# Substitutions in an antibody Fv against ribosomal protein eL31

Target, large ribosomal subunit protein eL31 from Aeropyrum pernix: MPSEGTWVYVVNLRRVYWGRRTRRAIRAVRMVREFVRRHTKADEVVIDNELNNYIWSRSREKPPARVKIIVSIREEEPEEGGERIRKAVVRLAGRKLRPGRYKG

Starting Fv: VH: QVQLQQSGPRLVRPSQTLSLTCAISGDSVSSNSAAWSWIRQSPSRGLEWLGRTYYRSDWYNDYAVSVKSRITVNPDTSRNQFTLQLNSVTPEDTALYYCARHDYDSEGYYFDYWGQGTLVTVSS VL: QSALTQPASVSGSPGQSITISCTGTSSDVGGFNYVSWYQQHPDKAPKVLLYEVSNRPSGVSSRFSGSKSGNTASLTISGLQAEDQADYHCSSYTSDSTYVFGGGTKLTVL

Backbone model:
Amino acid sequence: MPSEGTWVYVVNLRRVYWGRRTRRAIRAVRMVREFVRRHTKADEVVIDNELNNYIWSRSREKPPARVKIIVSIREEEPEEGGERIRKAVVRLAGRKLRPGRYKG
Amino acid sequence: QVQLQQSGPRLVRPSQTLSLTCAISGDSVSSNSAAWSWIRQSPSRGLEWLGRTYYRSDWYNDYAVSVKSRITVNPDTSRNQFTLQLNSVTPEDTALYYCARHDYDSEGYYFDYWGQGTLVTVSS
Amino acid sequence: QSALTQPASVSGSPGQSITISCTGTSSDVGGFNYVSWYQQHPDKAPKVLLYEVSNRPSGVSSRFSGSKSGNTASLTISGLQAEDQADYHCSSYTSDSTYVFGGGTKLTVL
Repeated sequence: MPSEGTWVYVVNLRRVYWGRRTRRAIRAVRMVREFVRRHTKADEVVIDNELNNYIWSRSREKPPARVKIIVSIREEEPEEGGERIRKAVVRLAGRKLRPGRYKG
Repeated sequence: QVQLQQSGPRLVRPSQTLSLTCAISGDSVSSNSAAWSWIRQSPSRGLEWLGRTYYRSDWYNDYAVSVKSRITVNPDTSRNQFTLQLNSVTPEDTALYYCARHDYDSEGYYFDYWGQGTLVTVSS
Repeated sequence: QSALTQPASVSGSPGQSITISCTGTSSDVGGFNYVSWYQQHPDKAPKVLLYEVSNRPSGVSSRFSGSKSGNTASLTISGLQAEDQADYHCSSYTSDSTYVFGGGTKLTVL
């Protein structure tokens, strides 16, 4: 399991349109968080303001159908020397970045 | 080639508003991969990021906590520029002010282009 | 008060290697891999040397390298040259979706 690094993913958010319109943007942000947790095994996932704003940018009923994200993973030691915690910071990726692992 | 050209007054009296402008060539202020920041530099605090504006289907801002109550950063798409307004200035706001581009398309997250800097003095 | 701590000055002779430290907290340097380093010559704007701890943009010499351990990031300049004499600044993304910088390090090439 790589301990730290940067990854670019494309997240399909179309399923949010299967549910209630008024909760679509909330569900879209949750889908991104769950996607990152599943694919990177992060213990904590932080969604950057810019990414959150992009998902809400049209309305809470019209999130984008897909979003490209950049995920930075680091491991953090707890105060008392317990197991390291994997923390993910998720940001909006630019259009030119290809999905995959980036050196970090 | 991206270039950032700053303008604005160099002397501001305490309690007034500091206003600076950053004109962009070689890119668009509404680029969906860029963010446009103001950063200042003083001997006592070094470099200090103040805030940014960016377009992602709509316009957004993020501001440093230390200045959030006094700062506004606005785009001007018709002139392809963005501005800094910092209200209620004190002598502690005396600094060399830079505008900078933050682009996370292709390589990564860093300030890749900077303006030439504007030394702003706050005194009576 | 800068948010990140750097030594105020360092010096070295041509051909030597030097290292500049940048210490933050778990909310910035320790919490993310978003540490960058900037070189600033007198009367010039900063110019990026490294991003995301250790990556060099196109056009930056391989003499510049970076690393991080815990809350401390390091910039190493090998094969010092006269033109390396400048101020060096580290920066980091924070848990508040903002950026912080170190206080800067003046490098003197003897």

None of these binders has been made or tested; all structures and binding outcomes are predictions.

## Step 1: H:p.Glu107Tyr, L:p.Phe32Trp

H: and L: mark the binder's heavy and light chains, each numbered sequentially; unprefixed residues are the target's. The starting Fv has no reliable placement, so the contacts of H:Glu107 and L:Phe32 are unknown. Would this variant be a stronger or weaker binding candidate?

Far stronger, the prediction suggests, and it becomes the running best. H:Tyr107 rests against Thr6, Tyr102 and Lys103, hydrogen-bonding to Lys103's backbone and, through its own backbone, to Arg91. L:Trp32 covers Val46 and Val89. Either ring may help by burying surface.

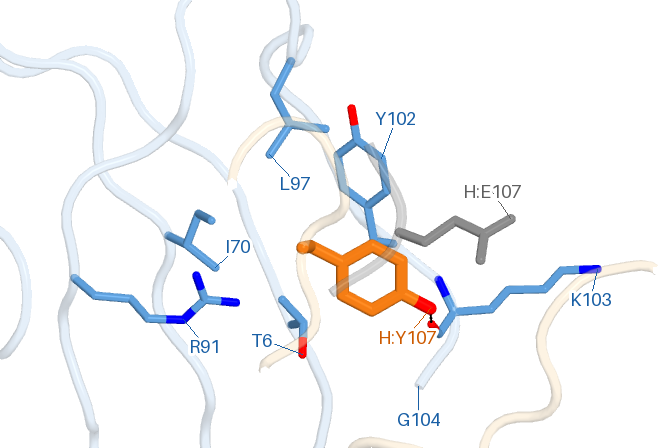
H:p.Glu107Tyr near Thr6, Tyr102 and Lys103, with the old side chain gray (overlaid on the new pose), the new orange and target residues blue. These views use one predicted model apiece and draw its polar contacts as dashes; the description keeps to bonds found in a majority of the models.

## Step 2: H:p.Tyr107Glu, L:p.Gly31Asp

H:Tyr107 lies against Thr6, Tyr102 and Lys103, while L:Gly31's backbone hydrogen-bonds to Lys87. What is the expected effect on binding?

It is likely impaired, so the running best stays. The variant cannot be placed reliably, perhaps because a charge replaces the packed ring.

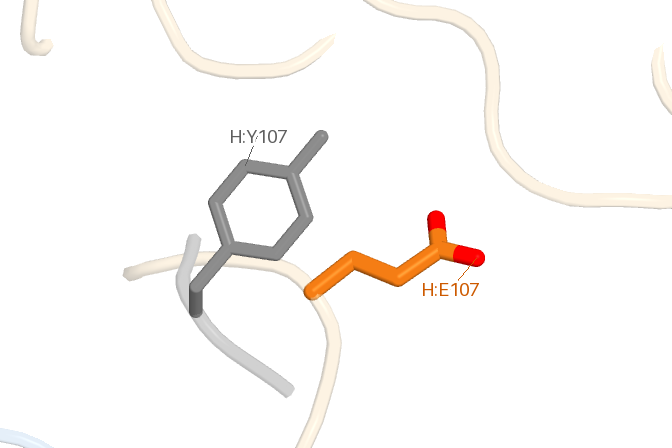
H:p.Tyr107Glu, with the old binder overlaid on the new pose and no target residue close enough to draw.

## Step 3: H:p.Tyr107Phe, L:p.Tyr34Trp

H:Tyr107 hydrogen-bonds to Lys103's backbone; L:Tyr34 touches Ser72 and Val89 and hydrogen-bonds to Arg91. Which binds more strongly, variant or running best?

The running best, by prediction, and it stays. No dependable pose emerges; a missing hydroxyl or tryptophan's bulk could be responsible.

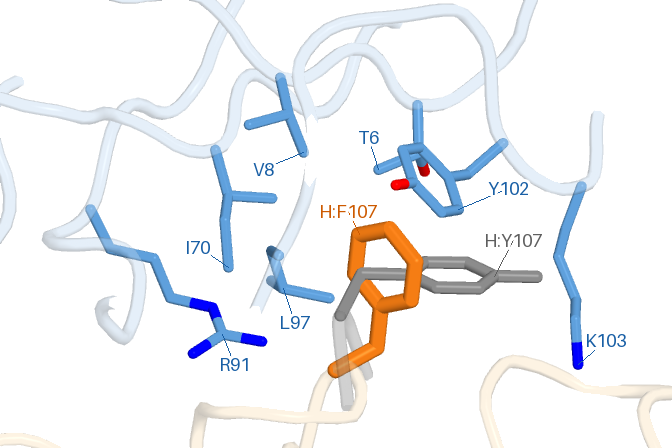
H:p.Tyr107Phe near Thr6, Ile70 and Tyr102.

## Step 4: H:p.Ser106Tyr, H:p.Tyr107Glu

H:Ser106 has no lasting contact, whereas H:Tyr107 occupies the Tyr102 patch. Is this pair likely to make the binder stickier?

No, it is predicted to be far less sticky and is dropped. With no convincing pose, a neighboring tyrosine apparently cannot replace the ring at H:107.

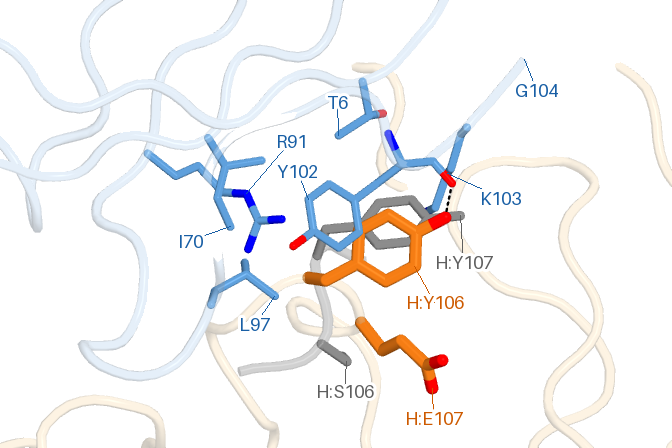
H:p.Ser106Tyr and H:p.Tyr107Glu near Arg91, Tyr102 and Lys103.

## Step 5: H:p.Arg56Tyr

H:Arg56, in CDR-H2, leans on Tyr54 and Leu92. Could you tell whether tyrosine improves affinity?

Predicted affinity is about steady, so arginine stays. Tyrosine additionally reaches Ala93 and Arg95 and hydrogen-bonds to Ala93's backbone. However, H:Tyr54 and H:Tyr60 lose hydrogen bonds to Asn53, possibly cancelling the gains.

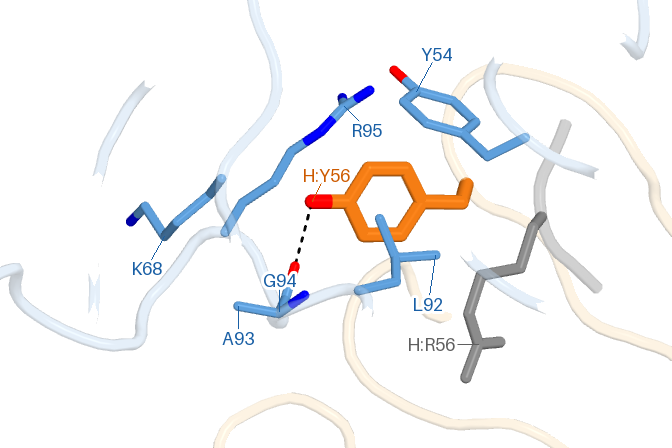
H:p.Arg56Tyr near Tyr54, Leu92 and Ala93.

## Step 6: H:p.Tyr104Phe, H:p.Tyr107Leu

In CDR-H3, H:Tyr104 hydrogen-bonds to Glu50 and, backbone to backbone, Gly94; H:Tyr107 touches Thr6, Tyr102 and Lys103. Would this candidate be stronger or weaker?

Slightly weaker, as modelled, and it is set aside. H:Phe104 still touches Glu50 but loses both bonds. H:Leu107 keeps Arg91 and Tyr102 but loses Thr6 and Lys103. Nonpolar packing seems to preserve much of the fit.

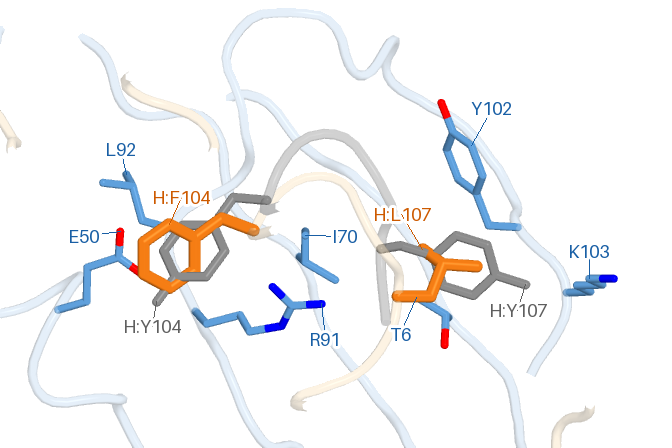
H:p.Tyr104Phe and H:p.Tyr107Leu near Glu50, Arg91 and Tyr102.

## Step 7: H:p.Arg56Tyr, L:p.Glu52Tyr, L:p.Ser95Tyr, L:p.Tyr99Trp

H:Arg56 contacts Tyr54 and Leu92, and L:Glu52 grazes Thr6, Ser72 and Gly104. L:Ser95 and L:Tyr99 lack stable partners. Which ranks higher, variant or running best?

The variant is predicted to bind more strongly, and all four substitutions carry forward. L:Tyr52 hydrogen-bonds to Thr6 and Ser72; L:Tyr95 meets Val46 and hydrogen-bonds to Lys87. H:Tyr56 again reaches Ala93, while L:Trp99 stays unengaged. Since H:p.Arg56Tyr alone looks neutral, the light-chain tyrosines plausibly help by spanning gaps, though neither is isolated.

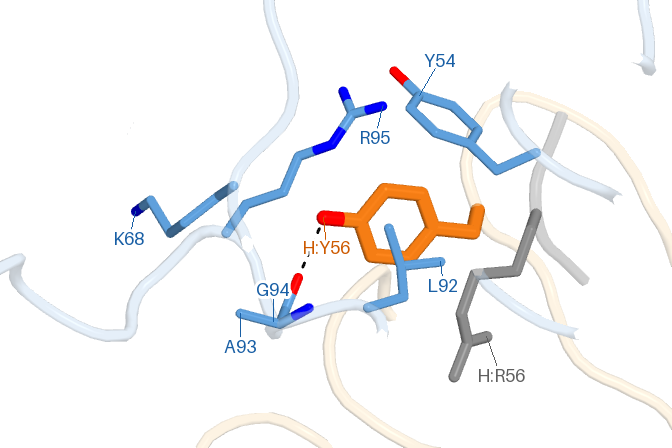
H:p.Arg56Tyr near Tyr54, Ala93 and Arg95.

## Step 8: H:p.Asn32Asp, H:p.Tyr56Arg, H:p.Tyr107Phe, L:p.Asn33Asp, L:p.Ser36Thr

H:Asn32 brushes Gly94 and Arg95, and H:Tyr56 spans Tyr54, Leu92, Ala93 and Arg95. H:Tyr107 touches Ile70, Tyr102 and Lys103. L:Asn33 hydrogen-bonds to Arg74; L:Ser36 has no regular partner. Is the variant likely to be stickier?

Yes, slightly, by prediction, making it the running best. H:Asp32 and L:Asp33 form salt bridges with Arg95 and Arg74, respectively, so charge matching may contribute. H:Arg56 retains Tyr54 and Leu92, and L:Thr36 adds no contact. H:Phe107 fits against Ile70 and Tyr102, casting suspicion on L:Trp34 in step 3.

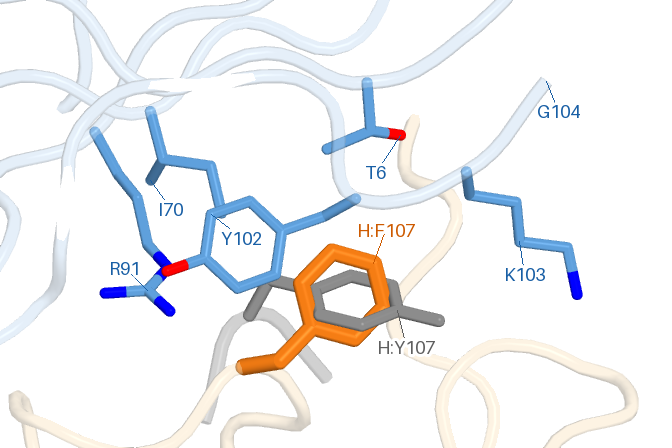
H:p.Tyr107Phe near Ile70, Arg91 and Tyr102.

## Step 9: H:p.Ser57Gln, L:p.Asp96Trp

H:Ser57 skims Tyr54, Ser57 and Arg58, and L:Asp96 just reaches Asn49. Does replacing them improve affinity?

No, computed affinity hardly moves, and neither is kept. H:Gln57 lies against Tyr54 and Arg58 and hydrogen-bonds to Ser57, while L:Trp96 finds no stable partner. The contacts do not explain the lack of gain.

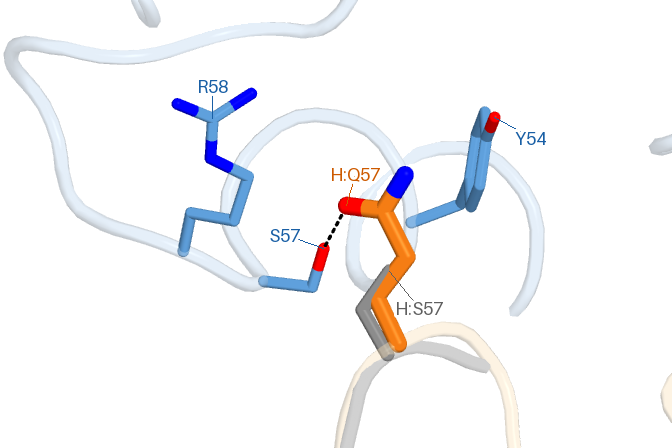
H:p.Ser57Gln near Tyr54, Ser57 and Arg58.

## Step 10: H:p.Ser106Glu, L:p.Tyr52Glu

H:Ser106 grazes Arg91 and Leu97; L:Tyr52 hydrogen-bonds to Thr6 and Ser72 and touches Lys103. Would two glutamates raise affinity?

No, predicted affinity drops, and the running best stands. H:Glu106's backbone bonds to Arg91, and L:Glu52 forms a salt bridge with Lys103. These probably fail to repay the lost tyrosine bonds and H:Tyr104's lost bond to Gly94.

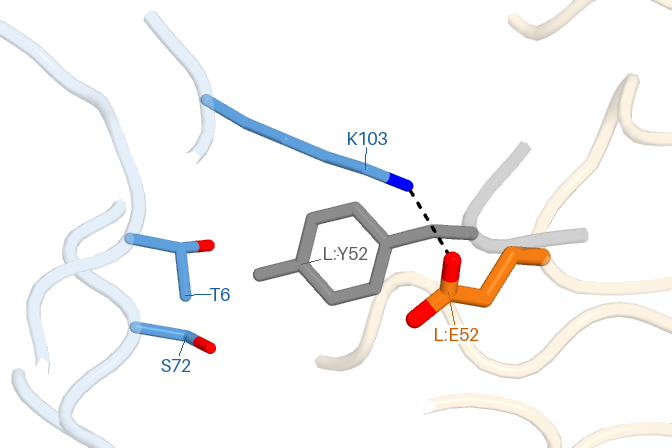
L:p.Tyr52Glu near Thr6, Ser72 and Lys103.

## Step 11: L:p.Thr36Leu, L:p.Asp96Ser

L:Thr36 lacks a consistent contact, and L:Asp96 brushes Asn49. Would this candidate be stronger or weaker?

Neither; it is modelled as roughly equivalent and is not retained. L:Leu36 and L:Ser96 are just as peripheral, which probably explains the tie.

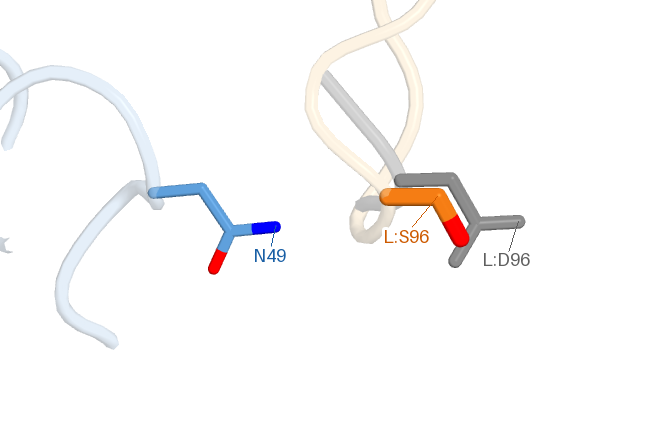
L:p.Asp96Ser near Asn49.

## Step 12: H:p.Asp58Lys, H:p.Tyr109Trp, L:p.Arg56Lys

H:Asp58 skims Ser57, H:Tyr109 hydrogen-bonds to Glu50 and rests on Arg91, and L:Arg56 is unengaged. What binding outcome is expected?

Likely improved, giving a new running best. H:Trp109 keeps Arg91 but loses the Glu50 bond, and neither lysine adds contacts. A broader ring may suit arginine's flat, positive group, but the contacts leave the gain unexplained.

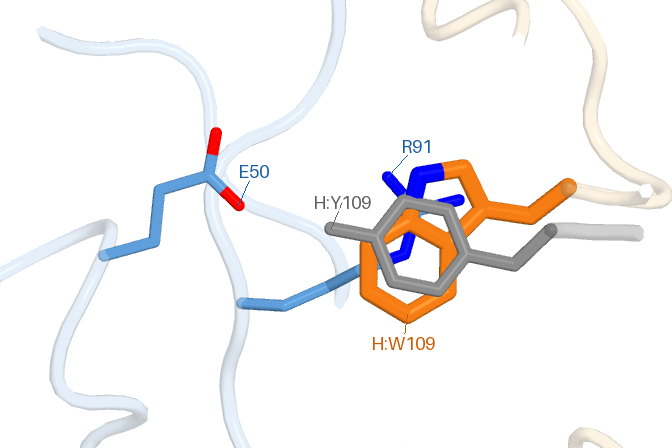
H:p.Tyr109Trp near Glu50 and Arg91.

## Step 13: L:p.Tyr34Gln

L:Tyr34, in CDR-L1, presses against Arg91 and hydrogen-bonds to it. Which binds more strongly, variant or running best?

They look equivalent in prediction, so tyrosine stays. Glutamine scarcely reaches Arg91, but new CDR-H2 hydrogen bonds to Asn53 and Ser57 may compensate.

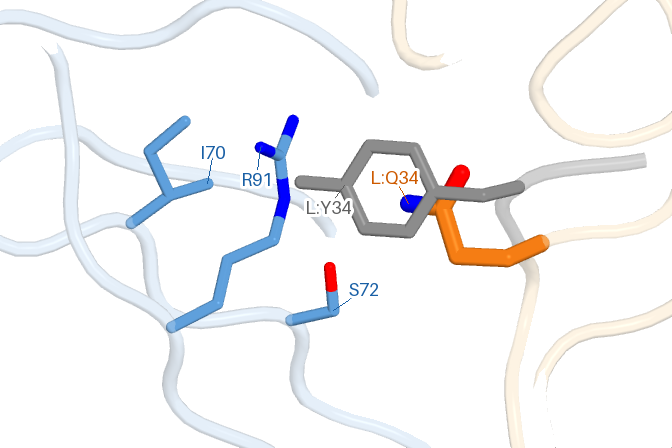
L:p.Tyr34Gln near Ile70, Ser72 and Arg91.

## Step 14: H:p.Arg101Lys, L:p.Lys56Arg, L:p.Asp96Ser

H:Arg101 and L:Lys56 make no persistent contact, and L:Asp96 grazes Asn49. Are these substitutions likely to add stickiness?

No, binding is expected to stay about the same, and none is kept. The new residues make no lasting contact, presumably leaving the interface much as it is.

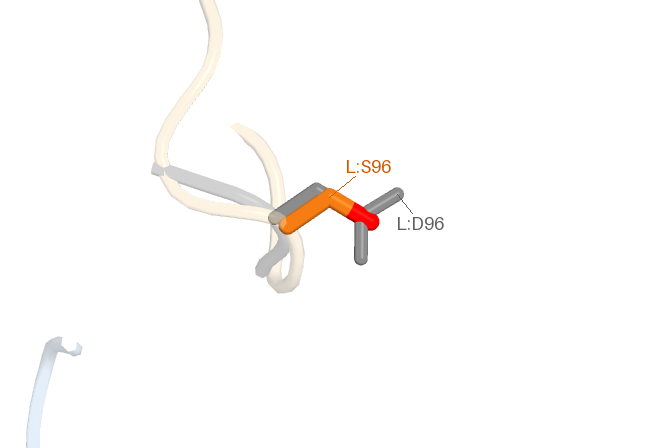
L:p.Asp96Ser, with no target residue close enough to draw.

## What eL31 wants from a binder

The overall best comes from step 12 and is predicted to bind far better than the start, with moderate confidence in its interface.

Final Fv: VH: QVQLQQSGPRLVRPSQTLSLTCAISGDSVSSDSAAWSWIRQSPSRGLEWLGRTYYRSKWYNDYAVSVKSRITVNPDTSRNQFTLQLNSVTPEDTALYYCARHDYDSFGWYFDYWGQGTLVTVSS VL: QSALTQPASVSGSPGQSITISCTGTSSDVGGWDYVTWYQQHPDKAPKVLLYYVSNKPSGVSSRFSGSKSGNTASLTISGLQAEDQADYHCSSYTYDSTWVFGGGTKLTVL

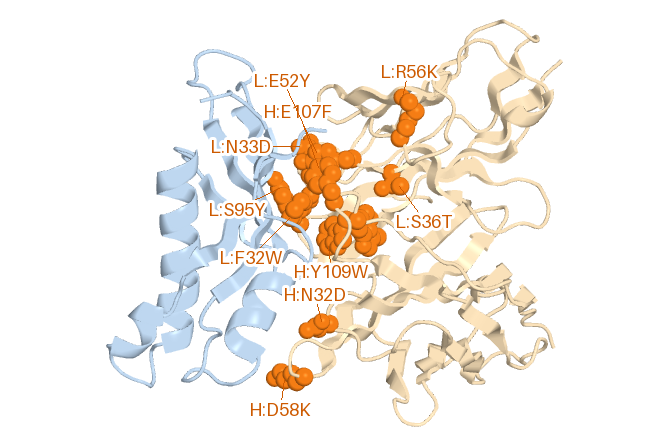
The final complex, with the target pale blue, the binder pale orange and side chains differing from the start as orange spheres.

The predictions favor an aromatic-rich interface. H:107 suits a ring against Thr6, Ile70, Tyr102 and Lys103, with the hydroxyl optional. H:Trp109 and L:Trp32 lie against Arg91, the latter also covering Asp48 and Val89. Tyrosines suit sites offering hydrogen bonds: H:104 with Glu50, L:52 with Thr6 and Ser72, L:93 with Asp48, and L:95 with Lys87. Opposite charges pair H:Asp32 with Arg95 and H:Arg56 with Glu50. These preferences rest on contacts and grouped substitutions, so individual credit is uncertain.

The predictions disfavor variants carrying glutamate at H:107 and, more tentatively, glutamate at L:52 or tryptophan at L:34. They offer little reward for varying the peripheral L:36 and L:96, or merely adding contacts at H:56 and H:57.